The binder covered a surface made of strands, their neighbouring loops, and helices from near either end of the target chain. The target was RelE, an addiction module toxin from Bacilli, and the binder was a helical miniprotein of 66 residues.

Target sequence: MYTLQYFEEAKEDYKKLDGSQRKIIDKGLNKIREQGKLAGAPLKGELQGCRKIKNRKHGLRIVFRPVENSDEVEIMQIIVIGKRERLKVFSDAESRLNSSLSTNVGEENPKN

Starting binder: QPYLSERERESLRRLAERLGAERFIRLFRESGAGQDARLFALAVARAGTSPEGIRRAMDAFFEAID

Predicted starting complex, target first:
């Protein structure tokens, strides 16, 4: 069994889950306790060393990494818990900023 | 098999290059995407904040959010 260590932000991630999401995440966390790094698929490039478990149907994932504590015991550091980010989130924010530029100069109805 | 289309990926790369790493991370946090900000921040910490570093961090970030 592997010890889990949570980023403080990951604790906050967990608190935001609804009941069905929490059940899915709990299964993933238990898999990490049982299997360590092998519970997830490796990330690449500049996130090499991190691992990810995902639930594609619900868009949920856990990102974690093995680290050693001061006793050289391997622990699993939980970095991210939650829904996958969607591009629309940023598009919606930009759209709201653009719509705040709507003119307050009244357009007159055509008199003709 | 990627979740984001190439068009969507390129749009986010351009946004990150335009804003720089710090502002891009802040945008994610302020839009309620703190998990993704955290992943990008980890990638940037290794890649650096140069334009080349930002592009490498974005590529790792795309894989992490797939």
């Amino acid at each position: 069994m592997y010890t889990l260590q949570y980023f403080e932000e990951a604790k906050e991630d967990y608190k935001k889950l609804d009941g069905s999401q929490r059940k899915i995440i709990d299964k993933g966390l238990n898999k990490i306790r049982e299997q360590g790094k092998l519970a997830g698929a490796p990330l690449k490039g500049e996130l090499q060393g991190c691992r990810k478990i995902k639930n594609r149907k619900h868009g949920l994932r856990i990102v974690f990494r093995p680290v050693e504590n001061s006793d050289e015991v391997e622990i699993m550091q939980i970095i991210v818990i939650g829904k996958r980010e969607r591009l629309k989130v940023f598009s919606d924010a930009e759209s709201r900023l653009n719509s705040s530029l709507s003119t307050n100069v009244g357009e007159e109805n055509p008199k003709n | 098999q990627p979740y984001l289309s190439e068009r969507e990926r390129e749009s986010l790369r351009r946004l990150a290059e335009r804003l720089g790493a710090e502002r891009f991370i802040r945008l994610f946090r302020e839009s309620g995407a703190g998990q993704d900000a955290r992943l990008f921040a980890l990638a940037v910490a290794r890649a650096g904040t140069s334009p080349e570093g930002i592009r490498r961090a974005m590529d790792a970030f795309f894989e992490a959010i797939d």

All structures and outcomes here were computed, and none was measured in the laboratory. Each candidate was built on, and compared with, the best design so far, called the parent. Substitutions always refer to the binder.

The first candidate, F28L, changed a helix 2 residue that rested against target F90. It was predicted to bind about as well as the parent, which stayed in place. Leucine kept the contact, suggesting that an aromatic ring was not required there.

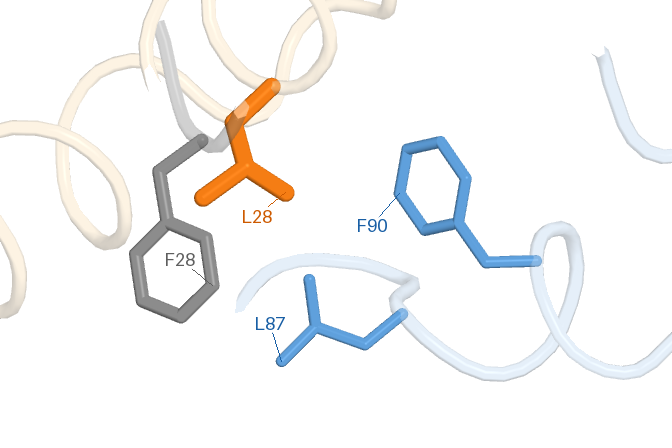
F28L near target L87 and F90, with the old side chain gray, the new one orange and target residues blue. Each close-up shows one of several predicted models, with close polar atoms joined by dashes; some don't hold up in repeat predictions, and the text doesn't count them.

Q35N/L39Y/A47K altered helix 3, where Q35 touched target D13 and V80, L39 met target V63 and V80, and A47 met target E46. The short version: likely much worse binding. No reliable pose emerged. Tyrosine may have crowded the two valines, but any of the substitutions could have been responsible.

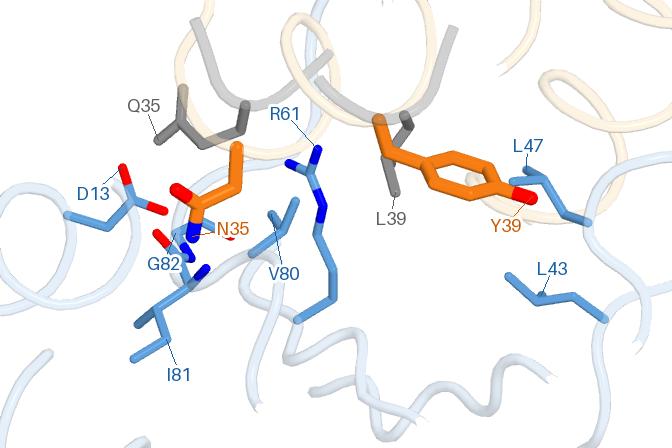
Q35N/L39Y laid onto the parent's pose, near target D13, R61 and V80.

S31R replaced a helix 2 serine that only grazed target V89 and F90. Predicted binding came out stronger, and this became the parent. The arginine made no consistent contact, and binder D66 lost a backbone hydrogen bond to target R84, so the contacts did not explain the gain.

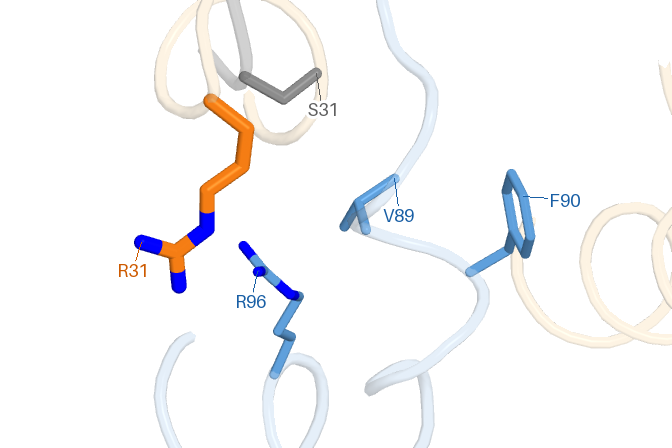
S31R with target V89, F90 and R96.

F28L/A60S changed F28, now beside target L87, and A60 in helix 4, which lay against target G45, E46 and L47. This variant was expected to bind more avidly, and both substitutions were carried forward. L28 met target F90, as did binder L27, while S60 hydrogen-bonded to the backbone of target E46. A small hydroxyl plausibly suited that loop, although A60S was never tried alone.

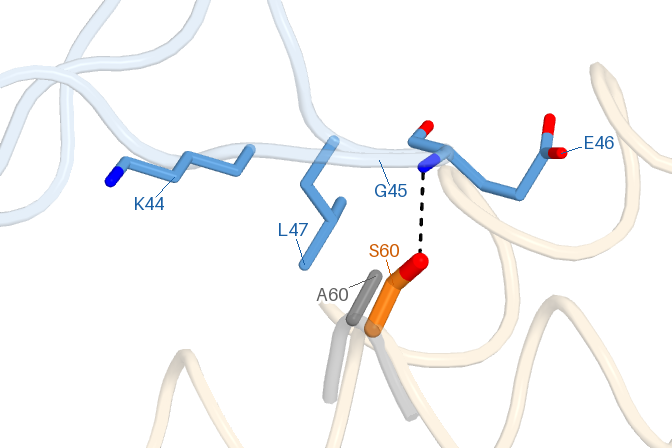
A60S beside target K44, G45, E46 and L47.

A57L enlarged a helix 4 alanine that just brushed target E46. The forecast was much worse binding. Leucine pressed against that glutamate, while binder S60 lost its packing there. The added bulk may have disturbed the fit against the loop.

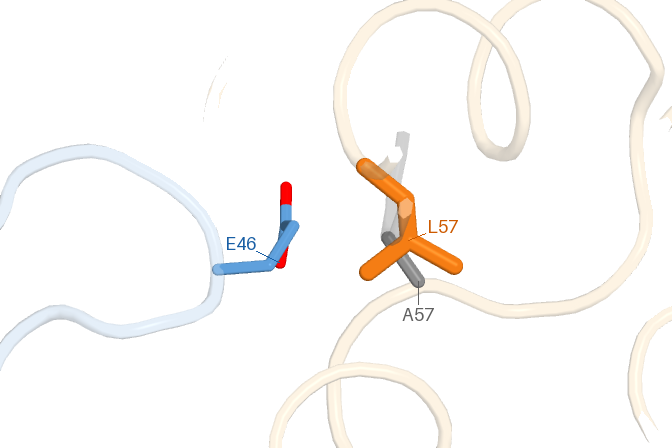
A57L next to target E46.

In L28R/A33S, the leucine had contacted target F90, and the loop alanine had contacted target E85 and F90. Computed binding came out weaker than the parent's. S33 hydrogen-bonded to target E85, but R28 only skimmed target L87. Both positions had let go of target F90, and the new polar contacts probably did not repay that hydrophobic loss.

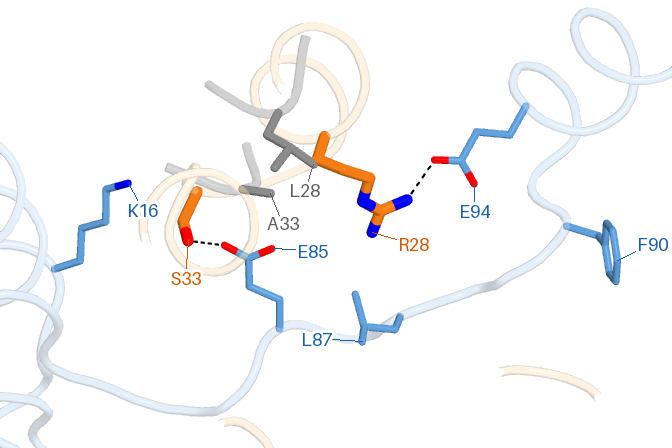
L28R/A33S near target E85, L87 and F90.

R38Y replaced a helix 3 arginine that touched target E9, formed a salt bridge with target D13 and hydrogen-bonded to the backbone of target I79. The variant was predicted to bind far less avidly. Tyrosine lay against target F7, E9 and I79 but made neither polar bond. Packing alone apparently could not satisfy this acidic site.

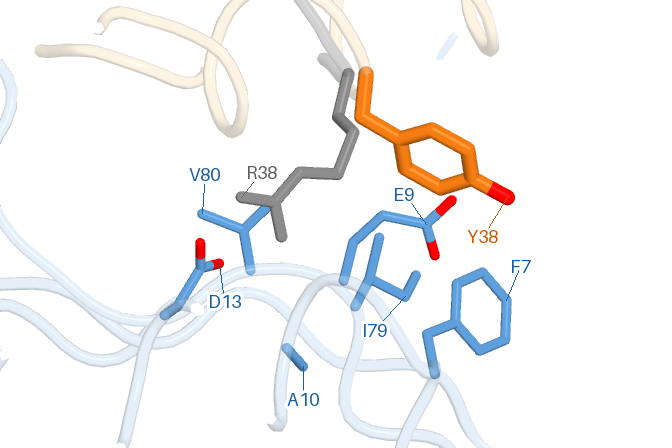
R38Y among target F7, E9, D13 and I79.

L39I/A43I/A64T changed L39, on target V63 and V80; A43, on target E46 and L47; and A64, which touched target L43 and made a backbone hydrogen bond to target K52. In short, much worse binding was likely. The model found no dependable pose. All the new residues were beta-branched, which could have strained the helices or crowded the interface.

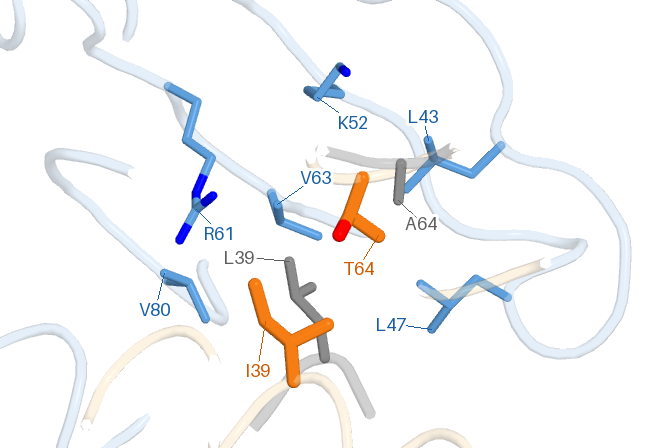
L39I/A64T near target L43, K52, V63 and V80.

L12H/D36Y/A43Y involved L12 in helix 1, against target F90, and A43, against target E46 and L47. Binder D36 had formed a salt bridge with target R61 and contacted target E85 and L87. Modelled binding came out far weaker. H12 kept its neighbour, Y36 lost the salt bridge but retained target E85 and L87, and Y43 hydrogen-bonded to target E46. Binder L4, E8 and S11 lost contacts with target K88 or S91, perhaps because the larger side chains upset the fit.

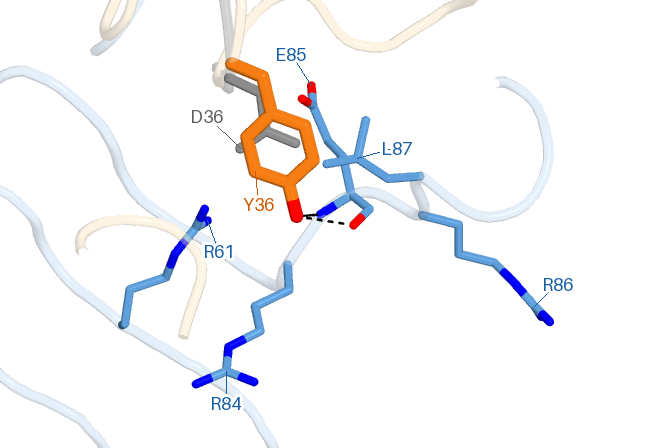
D36Y with target R61, E85 and L87.

R38A/A47Y/I65R changed the arginine paired with target D13, an alanine beside target E46, and an isoleucine whose backbone bonded to target R84. This candidate was expected to bind much less avidly, and it had no credible pose. Losing the salt bridge was a plausible cause, though R65 also brought positive charge toward a basic patch.

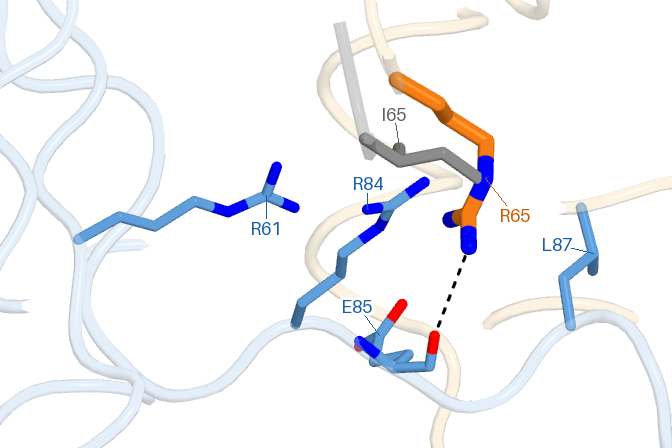
I65R near target R61, R84 and E85.

Y3P/R38E/L42A changed R38 again, along with L42, which covered target I79. Binder Y3, in the opening loop, had touched target R84 and K88 and bonded to the backbone of target E85 and L87. The prediction, briefly: much worse binding. No pose could be trusted. Charge reversal beside acidic residues and the loss of packing could both have contributed.

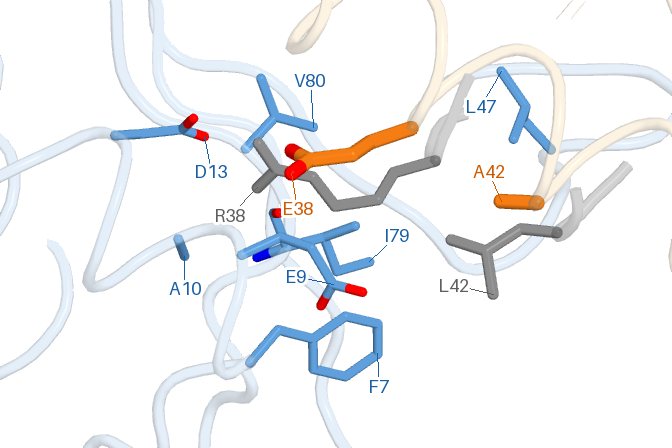
R38E/L42A near target E9, D13 and I79.

Y3F/E8T/D36S changed that same tyrosine, E8 in helix 1, which touched target K88 and S91, and D36, which paired with target R61 but sat near the like charge of target E85. Predicted binding came out stronger, making this the new parent. F3 lay against target R84 and E85, T8 made only glancing contact, and S36 hydrogen-bonded to target E85. Binder R18 also reached target L97. Relief of charge repulsion may have helped, but the substitutions arrived together.

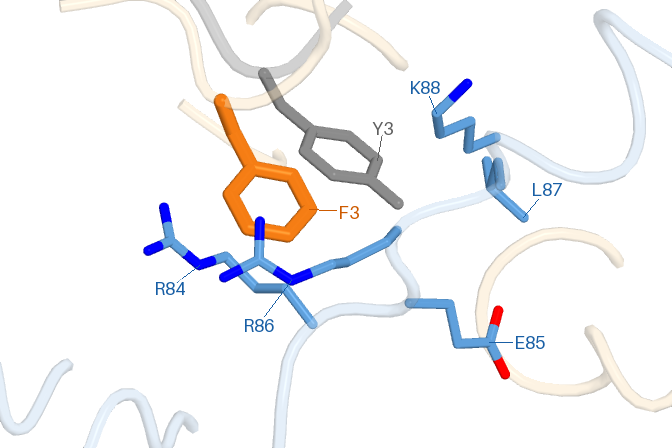
Y3F beside target R84, E85 and K88.

In L12F/L27I/D66Q, L12 had touched target L87 and F90, L27 had touched target F90, and the backbone of the terminal D66 had bonded to target K54 and R84. The variant was predicted to bind about as well as the parent, which was retained. F12 met target F90 and E94, I27 moved to target R96 and L97, and Q66 kept the backbone bonds. The rearranged contacts seemed an even trade.

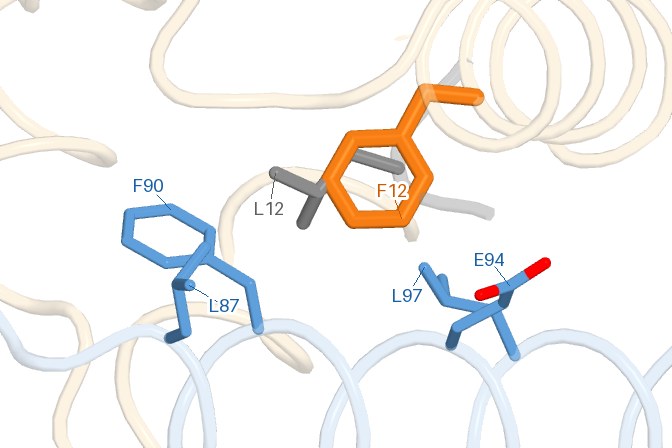
L12F near target L87, F90, E94 and L97.

L27K/R38D/L39I altered L27 on target F90, R38 at target D13 and I79, and L39 on target V63 and V80. The short version: likely much worse binding. K27 kept its contact, but I39 lost target V63. D38 gave up the arginine's polar bonds and sat near target E9, where repulsion probably added to the cost.

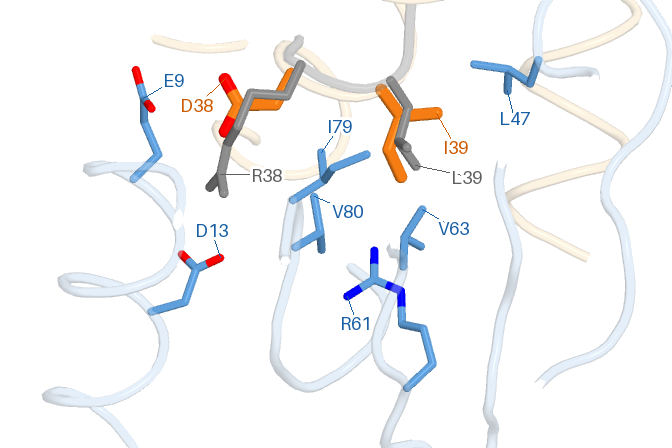
R38D/L39I with target E9, D13, V63 and V80.

L15K/A43D/F61W changed L15 in helix 1, against target E94; A43, against target E46 and L47; and F61 in helix 4, against target L87. Computed binding came out far weaker, and the pose shifted. K15 scarcely reached its glutamate, W61 had no stable contact, and D43 stayed beside target E46 and L47. An acid next to a glutamate, or the oversized tryptophan, may have displaced the binder.

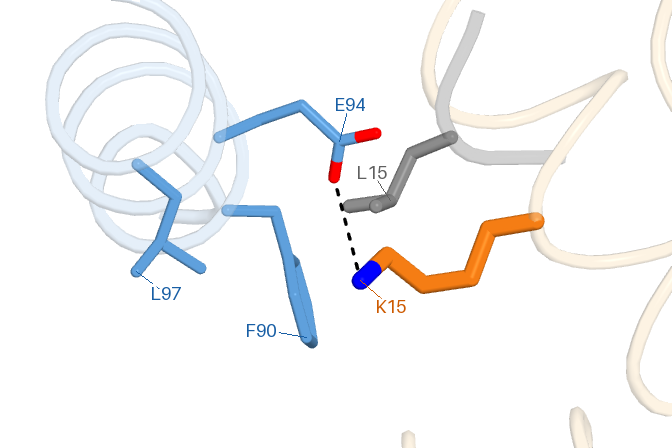
L15K near target F90, E94 and L97.

A43Y/I65Y replaced the alanine facing target E46 and L47 and the isoleucine bonded through its backbone to target R84. This variant was expected to bind far less avidly. Y43 hydrogen-bonded to the backbone of target K44, and Y65 added contacts with target R61 and R84. However, binder Q35 lost its bond to target R61, and binder A33 left target F90. The bulky rings may have gained contacts at the expense of the existing fit.

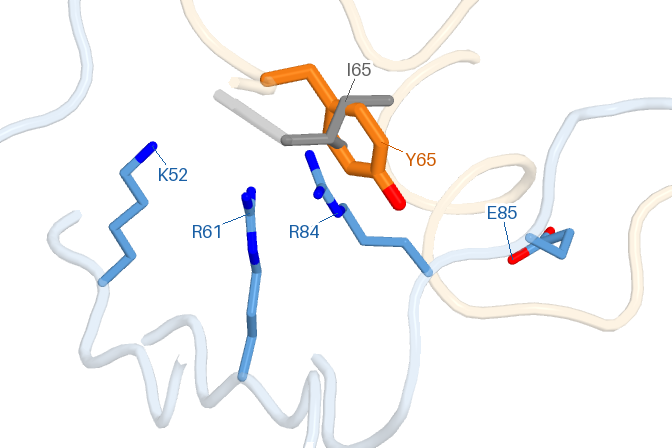
I65Y among target K52, R61, R84 and E85.

R38K changed the arginine that touched target F7 and E9 and bonded to target D13 and I79. In brief, much worse binding was likely. Lysine formed a salt bridge with target E9 instead of D13 and lost the backbone hydrogen bond to target I79. Charge alone was apparently insufficient, probably because arginine's longer, forked end could engage both partners at once.

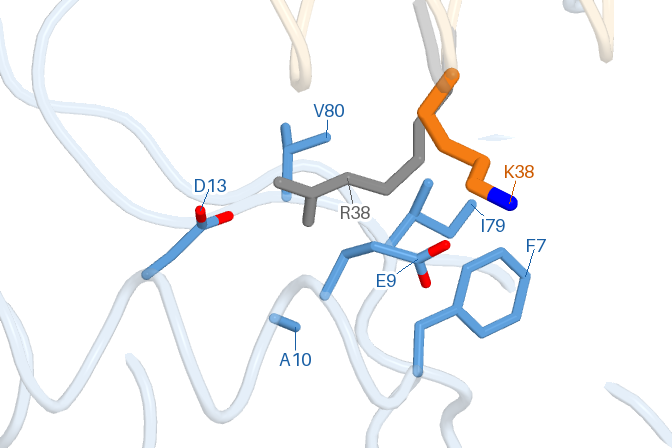
R38K with target E9, D13, I79 and V80.

F3Y restored the tyrosine where phenylalanine had lain against target R84 and E85. Predicted binding came out about equal to the parent's, so F3 stayed. Y3 still touched target R84 and hydrogen-bonded to the backbone of target E85. This suggested that the earlier gain owed more to E8T, D36S or both than to Y3F.

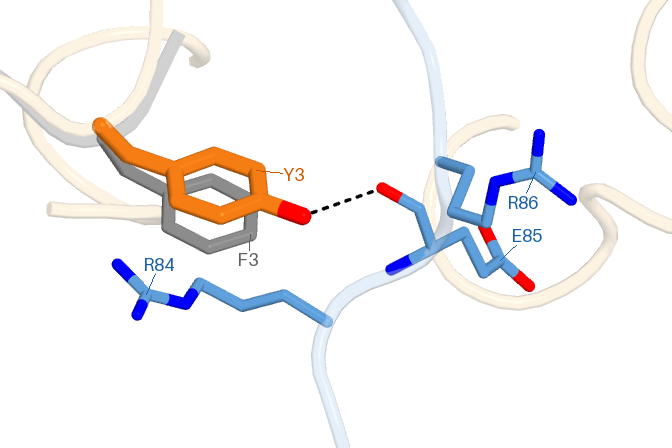
F3Y beside target R84, E85 and R86.

The best design overall therefore carried Y3F/E8T/F28L/S31R/D36S/A60S. It had a confidently modelled interface and was predicted to bind far better than the starting binder.

Final binder: QPFLSERTRESLRRLAERLGAERFIRLLRERGAGQSARLFALAVARAGTSPEGIRRAMDSFFEAID

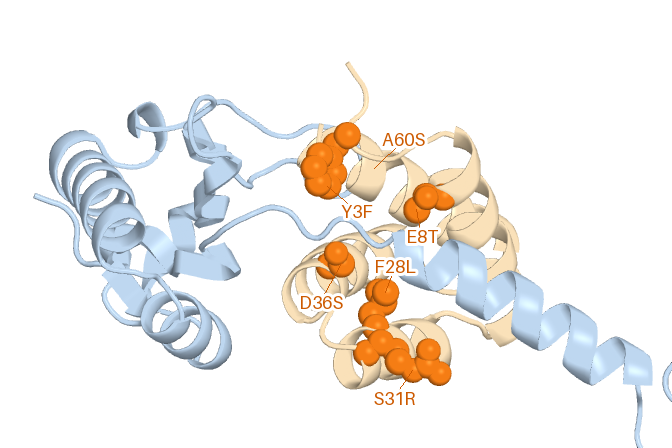
The whole final complex, with the target pale blue, the binder pale orange and the side chains that differ from the start as orange spheres.

The predictions most clearly favored arginine at binder position 38, linking target D13 to the backbone of target I79. Even lysine fell far short. Nearby, binder L39 and L42 covered target V63, I79 and V80, and every candidate that changed them fared poorly, though always alongside other substitutions. Around target L87 and F90, the predictions favored hydrophobic residues at binder positions 12, 27, 28 and 61, with some freedom of shape at the first three. Arginine was favored over serine at binder position 31, and either phenylalanine or tyrosine served at position 3.

The loops holding target E46 and E85 appeared to suit small side chains: alanine at binder positions 43, 47 and 57, and hydrogen-bonding serines at 60 and 36. Of these, only position 57 was probed alone. The binder's tail held target K52, K54 and R84 through its backbone. The predictions argued against adding bulk beside target E46, placing acids near the target's acidic residues, or trading hydrophobic cover of target F90 for polar contacts.